# Substitutions in a Nanobody Against a Bacterial Heavy Metal-Binding Domain Protein

## The target and its site

The target is a heavy metal-binding domain-containing protein from Bacteria; the chain studied may be a single domain of it.

Target sequence: MTSNSLLDREIIGALGNVTGISATAASTDKGFRKAEQEALADIMRQGIQMGANAIVDLKMTTGSYEQQGSQWMVSKVVYYGTAVKV

The binder is a nanobody, a single antibody domain that contacts its target mainly through three loops, CDR1, CDR2 and CDR3. Both chains are numbered sequentially from their first residue.

Starting nanobody: QVQLVESGGGLVQAGGSLRLSCAASGRTFSLEVMGWFRQAPGKEREIVGAINLRTGSTYYADSVRGRVTISRDYAQNTVYLQMNSLKPEDTAVYYCAASELLIATLLGQEASYQYWGQGTQVTVSS

Backbone model:
């Protein structure tokens, strides 16, 4: 089994929380896969903009929004984590 | 900006070996990770392995574990993929990829990489 040694770096600076949010609001499996890739690309841009060279404690979730105060829901994919220097 | 150029692809017999190179050129950002991906005909592109450019630590996909080695030449910003015991199913276009930001849990995701080479064809004959 190959070692997962890419995780063995010490954090030398925490820059703050970072999020990436999809442009696509997903309602199908194909839409969710596209939204996931968009959100990943977005958190990458945000982390780089903050000066980070790594993101740790990465999680993915969906955010649903009510529309017109009713059962109409639009869901986006959200990645979030901590931008750091390692 | 960073440009990645793969080389070393070609035709090889099953059981043979091949070494691919990926040279990073132009203005160099603080690259943190480089990886190798491959795409076989009719399949989605998949990770082969990656290397942490700061520490030299490596990761390999299970499908190639024990048969490939990733190494780097610090002086040249060049990463190598040594492939041994090649099989026909290793036939694919091999791509080099790189990023300035490391997300260790998502090394296999294409969106984790900012820069991509044009690919080099590896064909393994029976």
């Amino acid at each position: 089994m190959t070692s997962n040694s890419l995780l063995d770096r010490e954090i030398i600076g925490a820059l703050g929380n970072v999020t990436g949010i999809s442009a696509t609001a997903a309602s199908t499996d194909k839409g969710f896969r596209k939204a996931e890739q968009e959100a990943l690309a977005d958190i990458m841009r945000q982390g780089i903009q903050m000066g980070a060279n790594a993101i740790v404690d990465l999680k993915m979730t969906t955010g649903s929004y009510e529309q017109q105060g009713s059962q109409w829901m639009v869901s986006k994919v959200v990645y979030y984590g901590t931008a750091v220097k390692v | 900006q960073v440009q990645l150029v793969e080389s070393g692809g070609g035709l090889v017999q099953a059981g043979g070996s091949l070494r691919l190179s990926c040279a990073a050129s132009g203005r160099t950002f603080s690259l943190e990770v480089m990886g190798w991906f491959r795409q076989a005909p009719g399949k989605e592109r998949e990770i082969v392995g990656a290397i942490n450019l700061r520490t030299g630590s490596t990761y390999y996909a299970d499908s190639v574990r024990g048969r490939v080695t990733i190494s780097r030449d610090y002086a040249q910003n060049t990463v190598y993929l040594q492939m041994n015991s090649l099989k026909p199913e290793d036939t694919a276009v091999y791509y080099c990829a790189a990023s300035e930001l490391l997300i260790a849990t998502l090394l296999g995701q294409e969106a984790s990489y900012q820069y991509w080479g044009q690919g080099t064809q590896v064909t393994v004959s029976s």

No binding was measured: every structure and every outcome below is the output of a computational model.

The site on the target combines a helical face (R33, E36, Q37, L40, M44, I48), a strand (N53, A54, I55, V56) and nearby loops that include S3, L6, L7, E10, A52, L58 and V86. Much of it is nonpolar, with charged and polar groups towards its edges. In the starting model, CDR3 of the binder supplied most of the contacts. Binder L101 lay among target M44, G47, I48, A52, A54 and I55, while the backbone of binder L102 hydrogen-bonded with that of target N53 and I55. In CDR1, binder E32 formed a salt bridge with target R9. In CDR2, binder R54 sat near the same arginine, like charge facing like.

Each trial was compared with the reference, meaning the best design up to that point.

## L101Y + S112F

Introduced into this binder, L101Y + S112F was predicted to be a setback for binding, and the reference stayed as it was. Both positions are in CDR3. L101 had been surrounded by nonpolar target residues, whereas S112 only grazed target L40 and M44. The model could not place the variant dependably, so its new contacts cannot be described. Tyrosine is larger and more polar than leucine, which may have suited the site around L101 poorly, but the pair does not show which substitution was responsible.

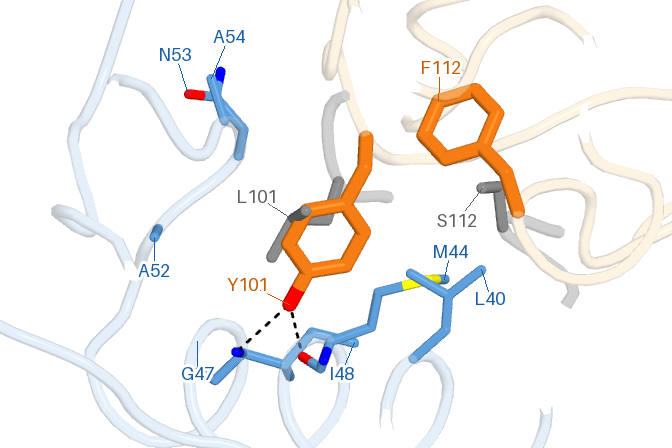
Close-up of L101Y + S112F near target L40, M44, I48 and A54, with the old side chains in gray, the new ones in orange and the target's residues in blue. Throughout, dashed lines are the polar contacts of just the one model drawn; only those that persist from model to model count as bonds in the text.

## L102I + T105S

The predicted binding call for L102I + T105S against the target was a gain, and the variant became the new reference. In CDR3, I102 kept the backbone hydrogen bonds to target N53 and I55 and added side-chain contact with L7 and A54. S105 now touched target S3, where T105 had made only slight contact with L58. Neighbouring binder A104 also reached L6. The added nonpolar contact at position 102 is a plausible contributor, though the two substitutions were not separated.

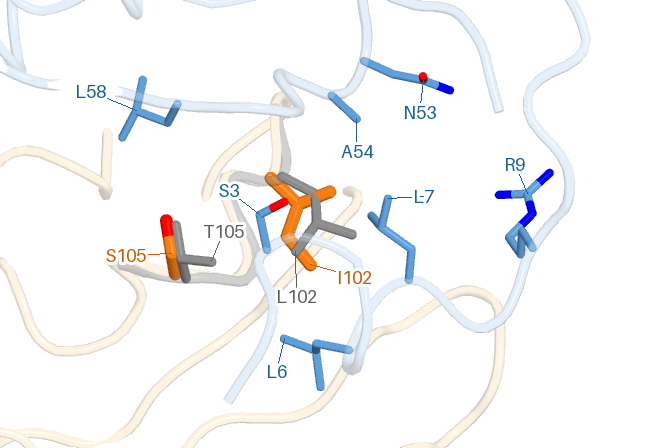
Close-up of L102I + T105S with target S3, L7, N53, A54 and L58.

## R54D + I102L

With R54D + I102L, the association of this binder with the target was predicted to deteriorate, so the reference was retained. In CDR2, D54 replaced a positive charge facing target R9 with a negative one, and a salt bridge formed. In CDR3, L102 restored the starting residue; it kept its backbone bonds and its contact with L7 but lost A54. The new salt bridge evidently did not make up for whatever was lost, and the contacts do not settle how much each substitution mattered.

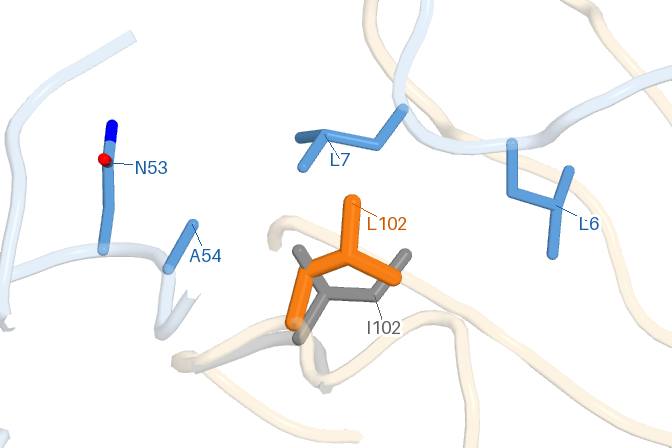
Close-up of I102L with target L6, L7, N53 and A54.

## L101S + I102V

L101S + I102V is best thought of as a large predicted downgrade to binding; the reference did not change. These CDR3 neighbours had covered a continuous nonpolar stretch, L101 against target M44, G47, I48, A52, N53, A54 and I55, and I102 against L7 and A54. No dependable placement emerged for the variant. Serine is small and polar, so the loss of nonpolar cover at position 101 is a likely factor, but the effect of valine at 102 remains unknown.

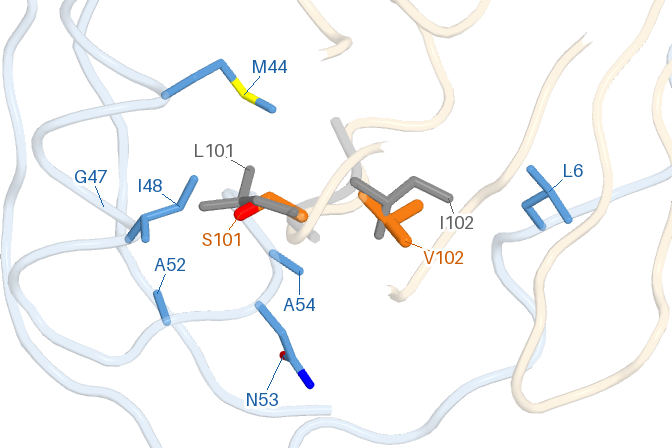
Close-up of L101S + I102V with target M44, I48, N53 and A54.

## S57D + L101E

Predicted binding by the S57D + L101E variant trailed that of the reference by a wide margin, and the reference was kept. In CDR2, S57 had made only slight contact with target L6 and D8. In CDR3, L101 was enclosed by mostly nonpolar residues. Again the model gave no reliable arrangement. A negative charge at position 101 would be poorly matched to those surroundings, although D57, placed near the acidic D8, may also have contributed.

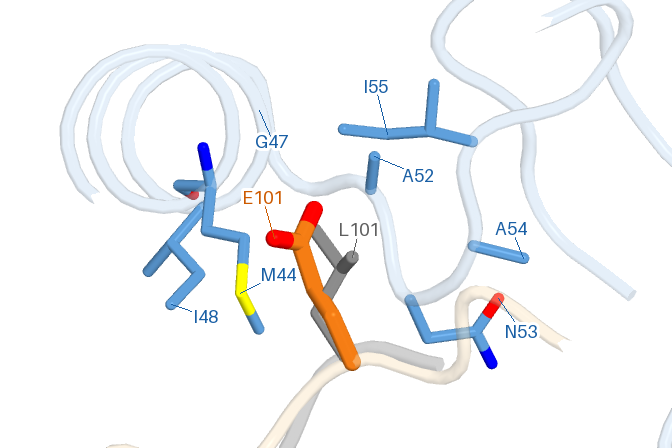
Close-up of L101E with target M44, I48, A52, A54 and I55.

## L101F

Introduced alone into this binder, L101F was predicted to be a large setback for binding, leaving the reference in place. Phenylalanine is as nonpolar as leucine, yet the model no longer placed the binder with confidence. Loss of nonpolar character therefore cannot explain this result. The aromatic ring is bulkier than leucine's side chain, and the space between target M44, I48, A54 and I55 may not accommodate it.

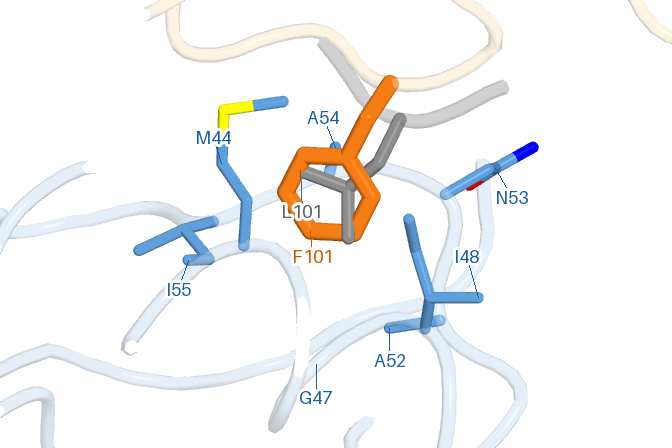
Close-up of L101F with target M44, I48, A52, A54 and I55.

## L101P

The predicted binding call for L101P against the target was a large loss, and the reference carried on unchanged. Proline is nonpolar too, but smaller than leucine and more rigid. The contacts of L101 with the helix and strand could not be re-established in any dependable model. Position 101 thus appears to depend on leucine's particular size and shape as well as its nonpolar character.

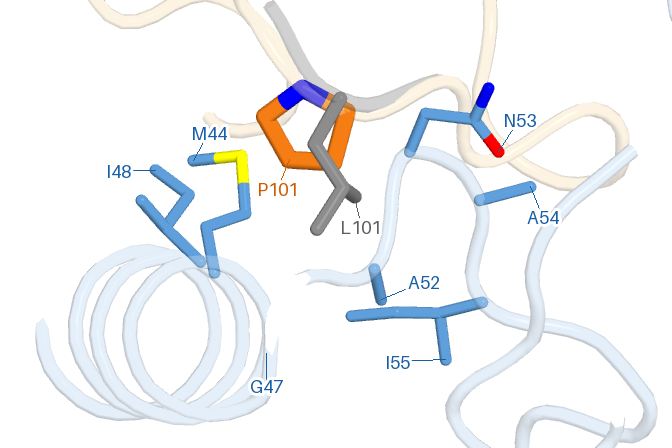
Close-up of L101P with target M44, I48, A52, A54 and I55.

## S112I

With S112I, the association of this binder with the target was predicted to hold at about the same level; the reference was not replaced. In CDR3, S112 had made slight contact with target L40 and M44. The larger, nonpolar I112 settled against M44, but binder L106 lost its contact with Y79. The gain and the loss may have roughly offset one another.

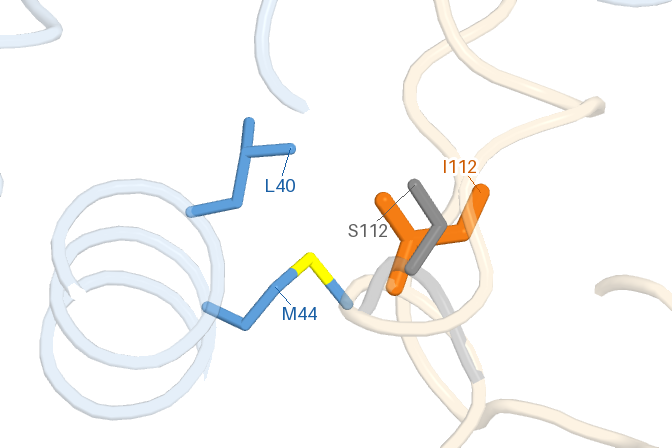
Close-up of S112I with target L40 and M44.

## Y59D + S105R

Y59D + S105R can be thought of as a neutral pair for predicted binding, and the reference remained. In CDR2, D59 contacted target M1 and L6 and hydrogen-bonded to the backbone of S3, where Y59 had only brushed L6. In CDR3, R105 exchanged contact with S3 for contact with N4. Elsewhere, binder I102 lost A54, I103 lost I55 and A104 lost L6. New contacts at the edge may have been balanced by these losses, but the individual effects are unresolved.

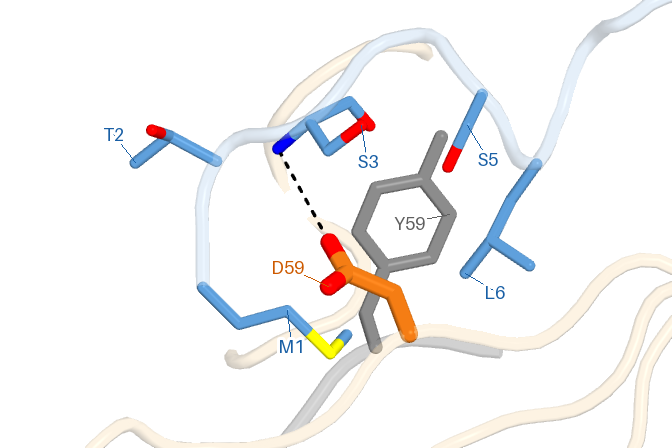
Close-up of Y59D with target M1, S3 and L6.

## N52V + I103D

Predicted binding by the N52V + I103D variant trailed that of the reference, which was therefore kept. In CDR3, I103 had lain against target M44, I55 and L58; D103 retained only L58. In CDR2, position 52 made slight contact before and after, and binder T55 lost R9. Placing a charge among nonpolar target residues is a likely cost, although N52V was not tested separately.

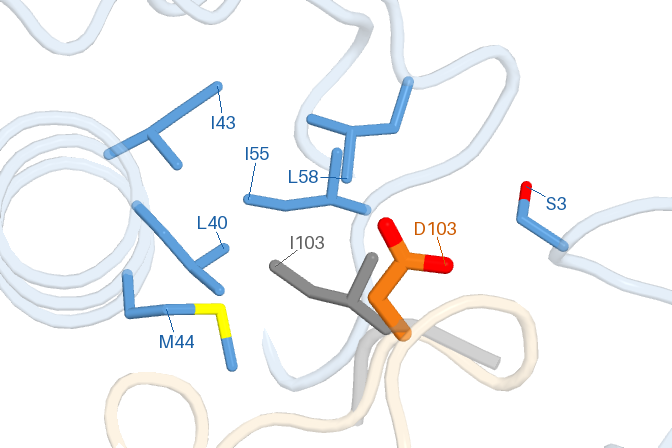
Close-up of I103D with target M44, I55 and L58.

## E32Q + Q109Y

Introduced into this binder, E32Q + Q109Y was predicted to be an improvement for binding and became the new reference. In CDR1, Q32 stayed against target N53 but gave up both the hydrogen bond to it and the salt bridge with R9. In CDR3, Q109 had hydrogen-bonded to Q37 and touched L40; Y109 hydrogen-bonded to E36 and lay against both E36 and L40. Tyrosine's larger aromatic side chain may have provided useful cover there, but the two effects cannot be separated.

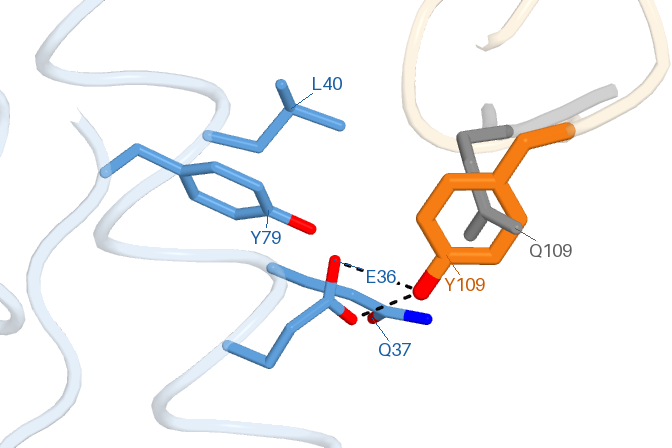
Close-up of Q109Y with target E36, Q37 and L40.

## A50W + S112F

The predicted binding call for A50W + S112F against the target was no change, so the reference stood. W50, in CDR2, made no steady target contact, while F112, in CDR3, gained contact with M44. Binder N52 lost its hydrogen bond to the backbone of L6 and its packing there, while R54 gained V86. These mixed changes fit a neutral result without proving its cause. Since S112F was tolerated here, L101Y becomes the likelier source of the earlier loss with S112F, though the backgrounds differed.

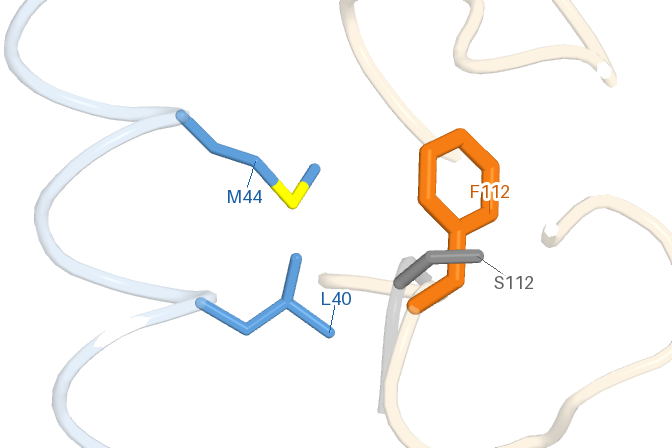
Close-up of S112F with target L40 and M44.

## L106F

With L106F, the association of this binder with the target was predicted to deteriorate; the reference was retained. In CDR3, F106 kept L40 and L58 and added Y79, so its own contacts grew. The binder shifted, however, and contacts from N52 and L107 to target L6 disappeared. The bulkier ring may have gained local contact at the expense of the wider fit.

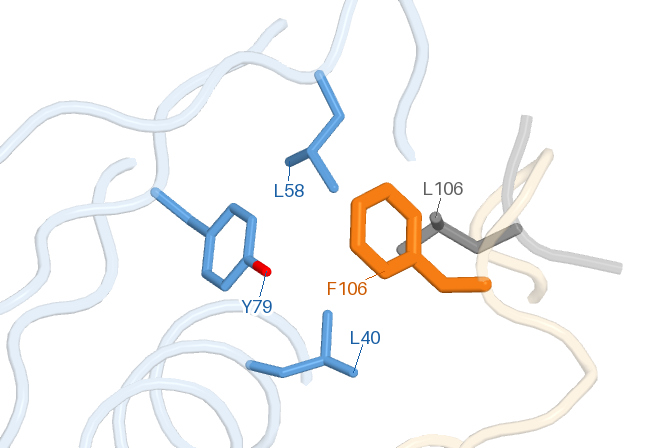
Close-up of L106F with target L40, L58 and Y79.

## A104P

A104P can be thought of as a predicted upgrade to binding, and it was carried forward as the new reference. In CDR3, A104 had touched target N4 and L7; P104 instead met S3, L7 and V56. Binder L101 regained A52 and N53, and Y109 added a hydrogen bond to Q37, while L101 lost G47 and I103 lost I55. Proline's larger nonpolar side chain may suit this part of the surface better than alanine's.

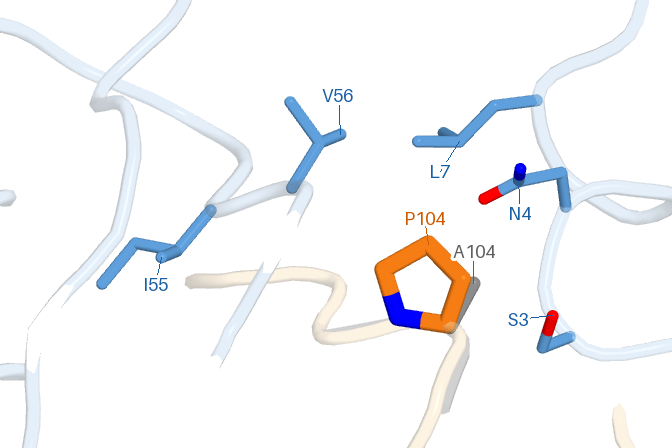
Close-up of A104P with target S3, L7 and V56.

## I102E

Predicted binding by the I102E variant trailed that of the reference by a wide margin, so the reference was kept. In CDR3, E102 formed a salt bridge with target R9 and preserved the backbone bonds to N53 and I55, but contact with L7 was lost. Hydrogen bonds from Q32 to N53 and from N52 to the backbone of L6 also disappeared. The salt bridge probably could not repay the loss of nonpolar contact and these other interactions.

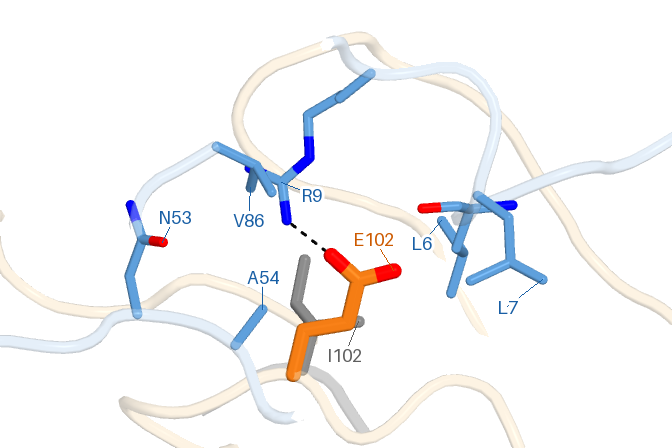
Close-up of I102E with target L7, R9, N53 and A54.

## F29S

Introduced into this binder, F29S was predicted to be a neutral change for binding, and the reference stayed the same. Position 29, in CDR1, had no steady target contact with either residue. That is consistent with the result: a large change in side chain there had little at the interface to disturb.

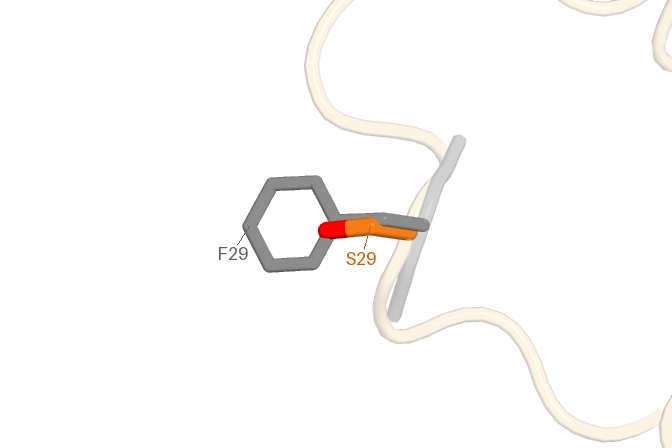
Close-up of F29S, with no target residue close enough to be drawn.

## I102L

The predicted binding call for I102L, now tested alone, was a loss, and the reference was not replaced. L102 kept the backbone bonds to target N53 and I55 but exchanged contact with L7 for contact with L6 and A54, and binder Q32 lost its hydrogen bond to N53. Leucine and isoleucine match in size and polarity, so side-chain shape may be what matters. The result also makes I102L a likely contributor to the earlier loss with R54D.

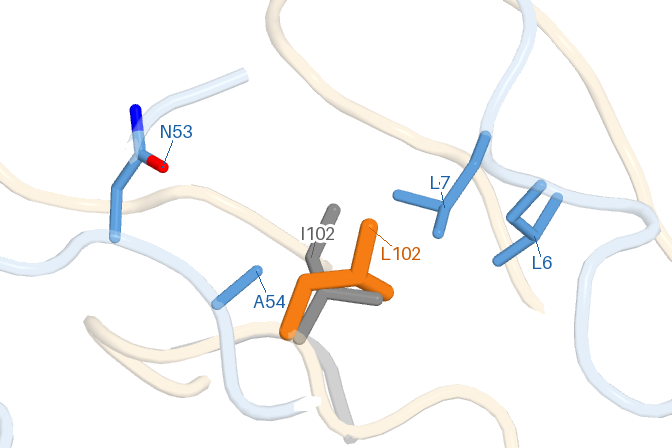
Close-up of I102L with target L6, L7, N53 and A54.

## The resulting design

The best design overall was the A104P variant, which also carried E32Q, L102I, T105S and Q109Y. It was predicted to bind far better than the starting nanobody, and its modelled interface was confident.

Final nanobody: QVQLVESGGGLVQAGGSLRLSCAASGRTFSLQVMGWFRQAPGKEREIVGAINLRTGSTYYADSVRGRVTISRDYAQNTVYLQMNSLKPEDTAVYYCAASELIIPSLLGYEASYQYWGQGTQVTVSS

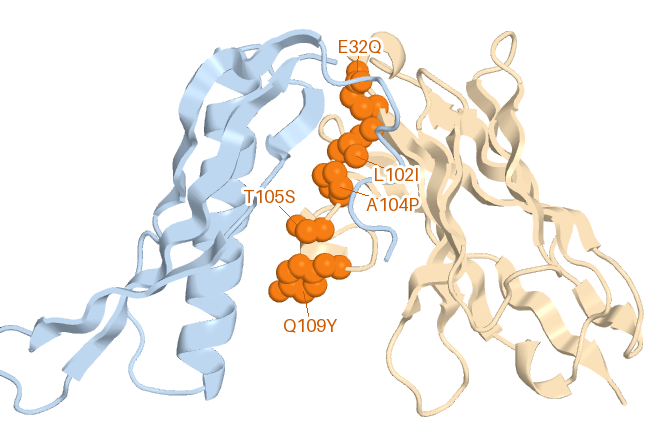
The whole final complex, with the target in pale blue, the binder in pale orange and the side chains that differ from the start as orange spheres.

## What this target wants from a binder

The predictions favor a closely fitted, largely nonpolar CDR3. Position 101 is the most demanding: leucine lies among M44, I48, A54 and I55, and phenylalanine and proline each failed there alone. Tyrosine, serine and glutamate also accompanied losses, though always with a second substitution.

At position 102, isoleucine is favored over leucine, and glutamate is strongly disfavored even with a salt bridge to R9. Position 103 probably needs a nonpolar side chain towards M44 and L58, a lesson softened by the accompanying N52V. Proline is preferred to alanine at 104, and leucine to phenylalanine at 106. Tyrosine at 109 appears promising beside E36, Q37 and L40, but its benefit was never separated from that of E32Q.

Position 112 offers little leverage: isoleucine was neutral alone, and phenylalanine was neutral alongside A50W. Position 29 lies outside the contact area and tolerated serine. Above all, the predictions advise against putting charge into the nonpolar centre, and against judging a substitution by one new contact when the surrounding fit may suffer.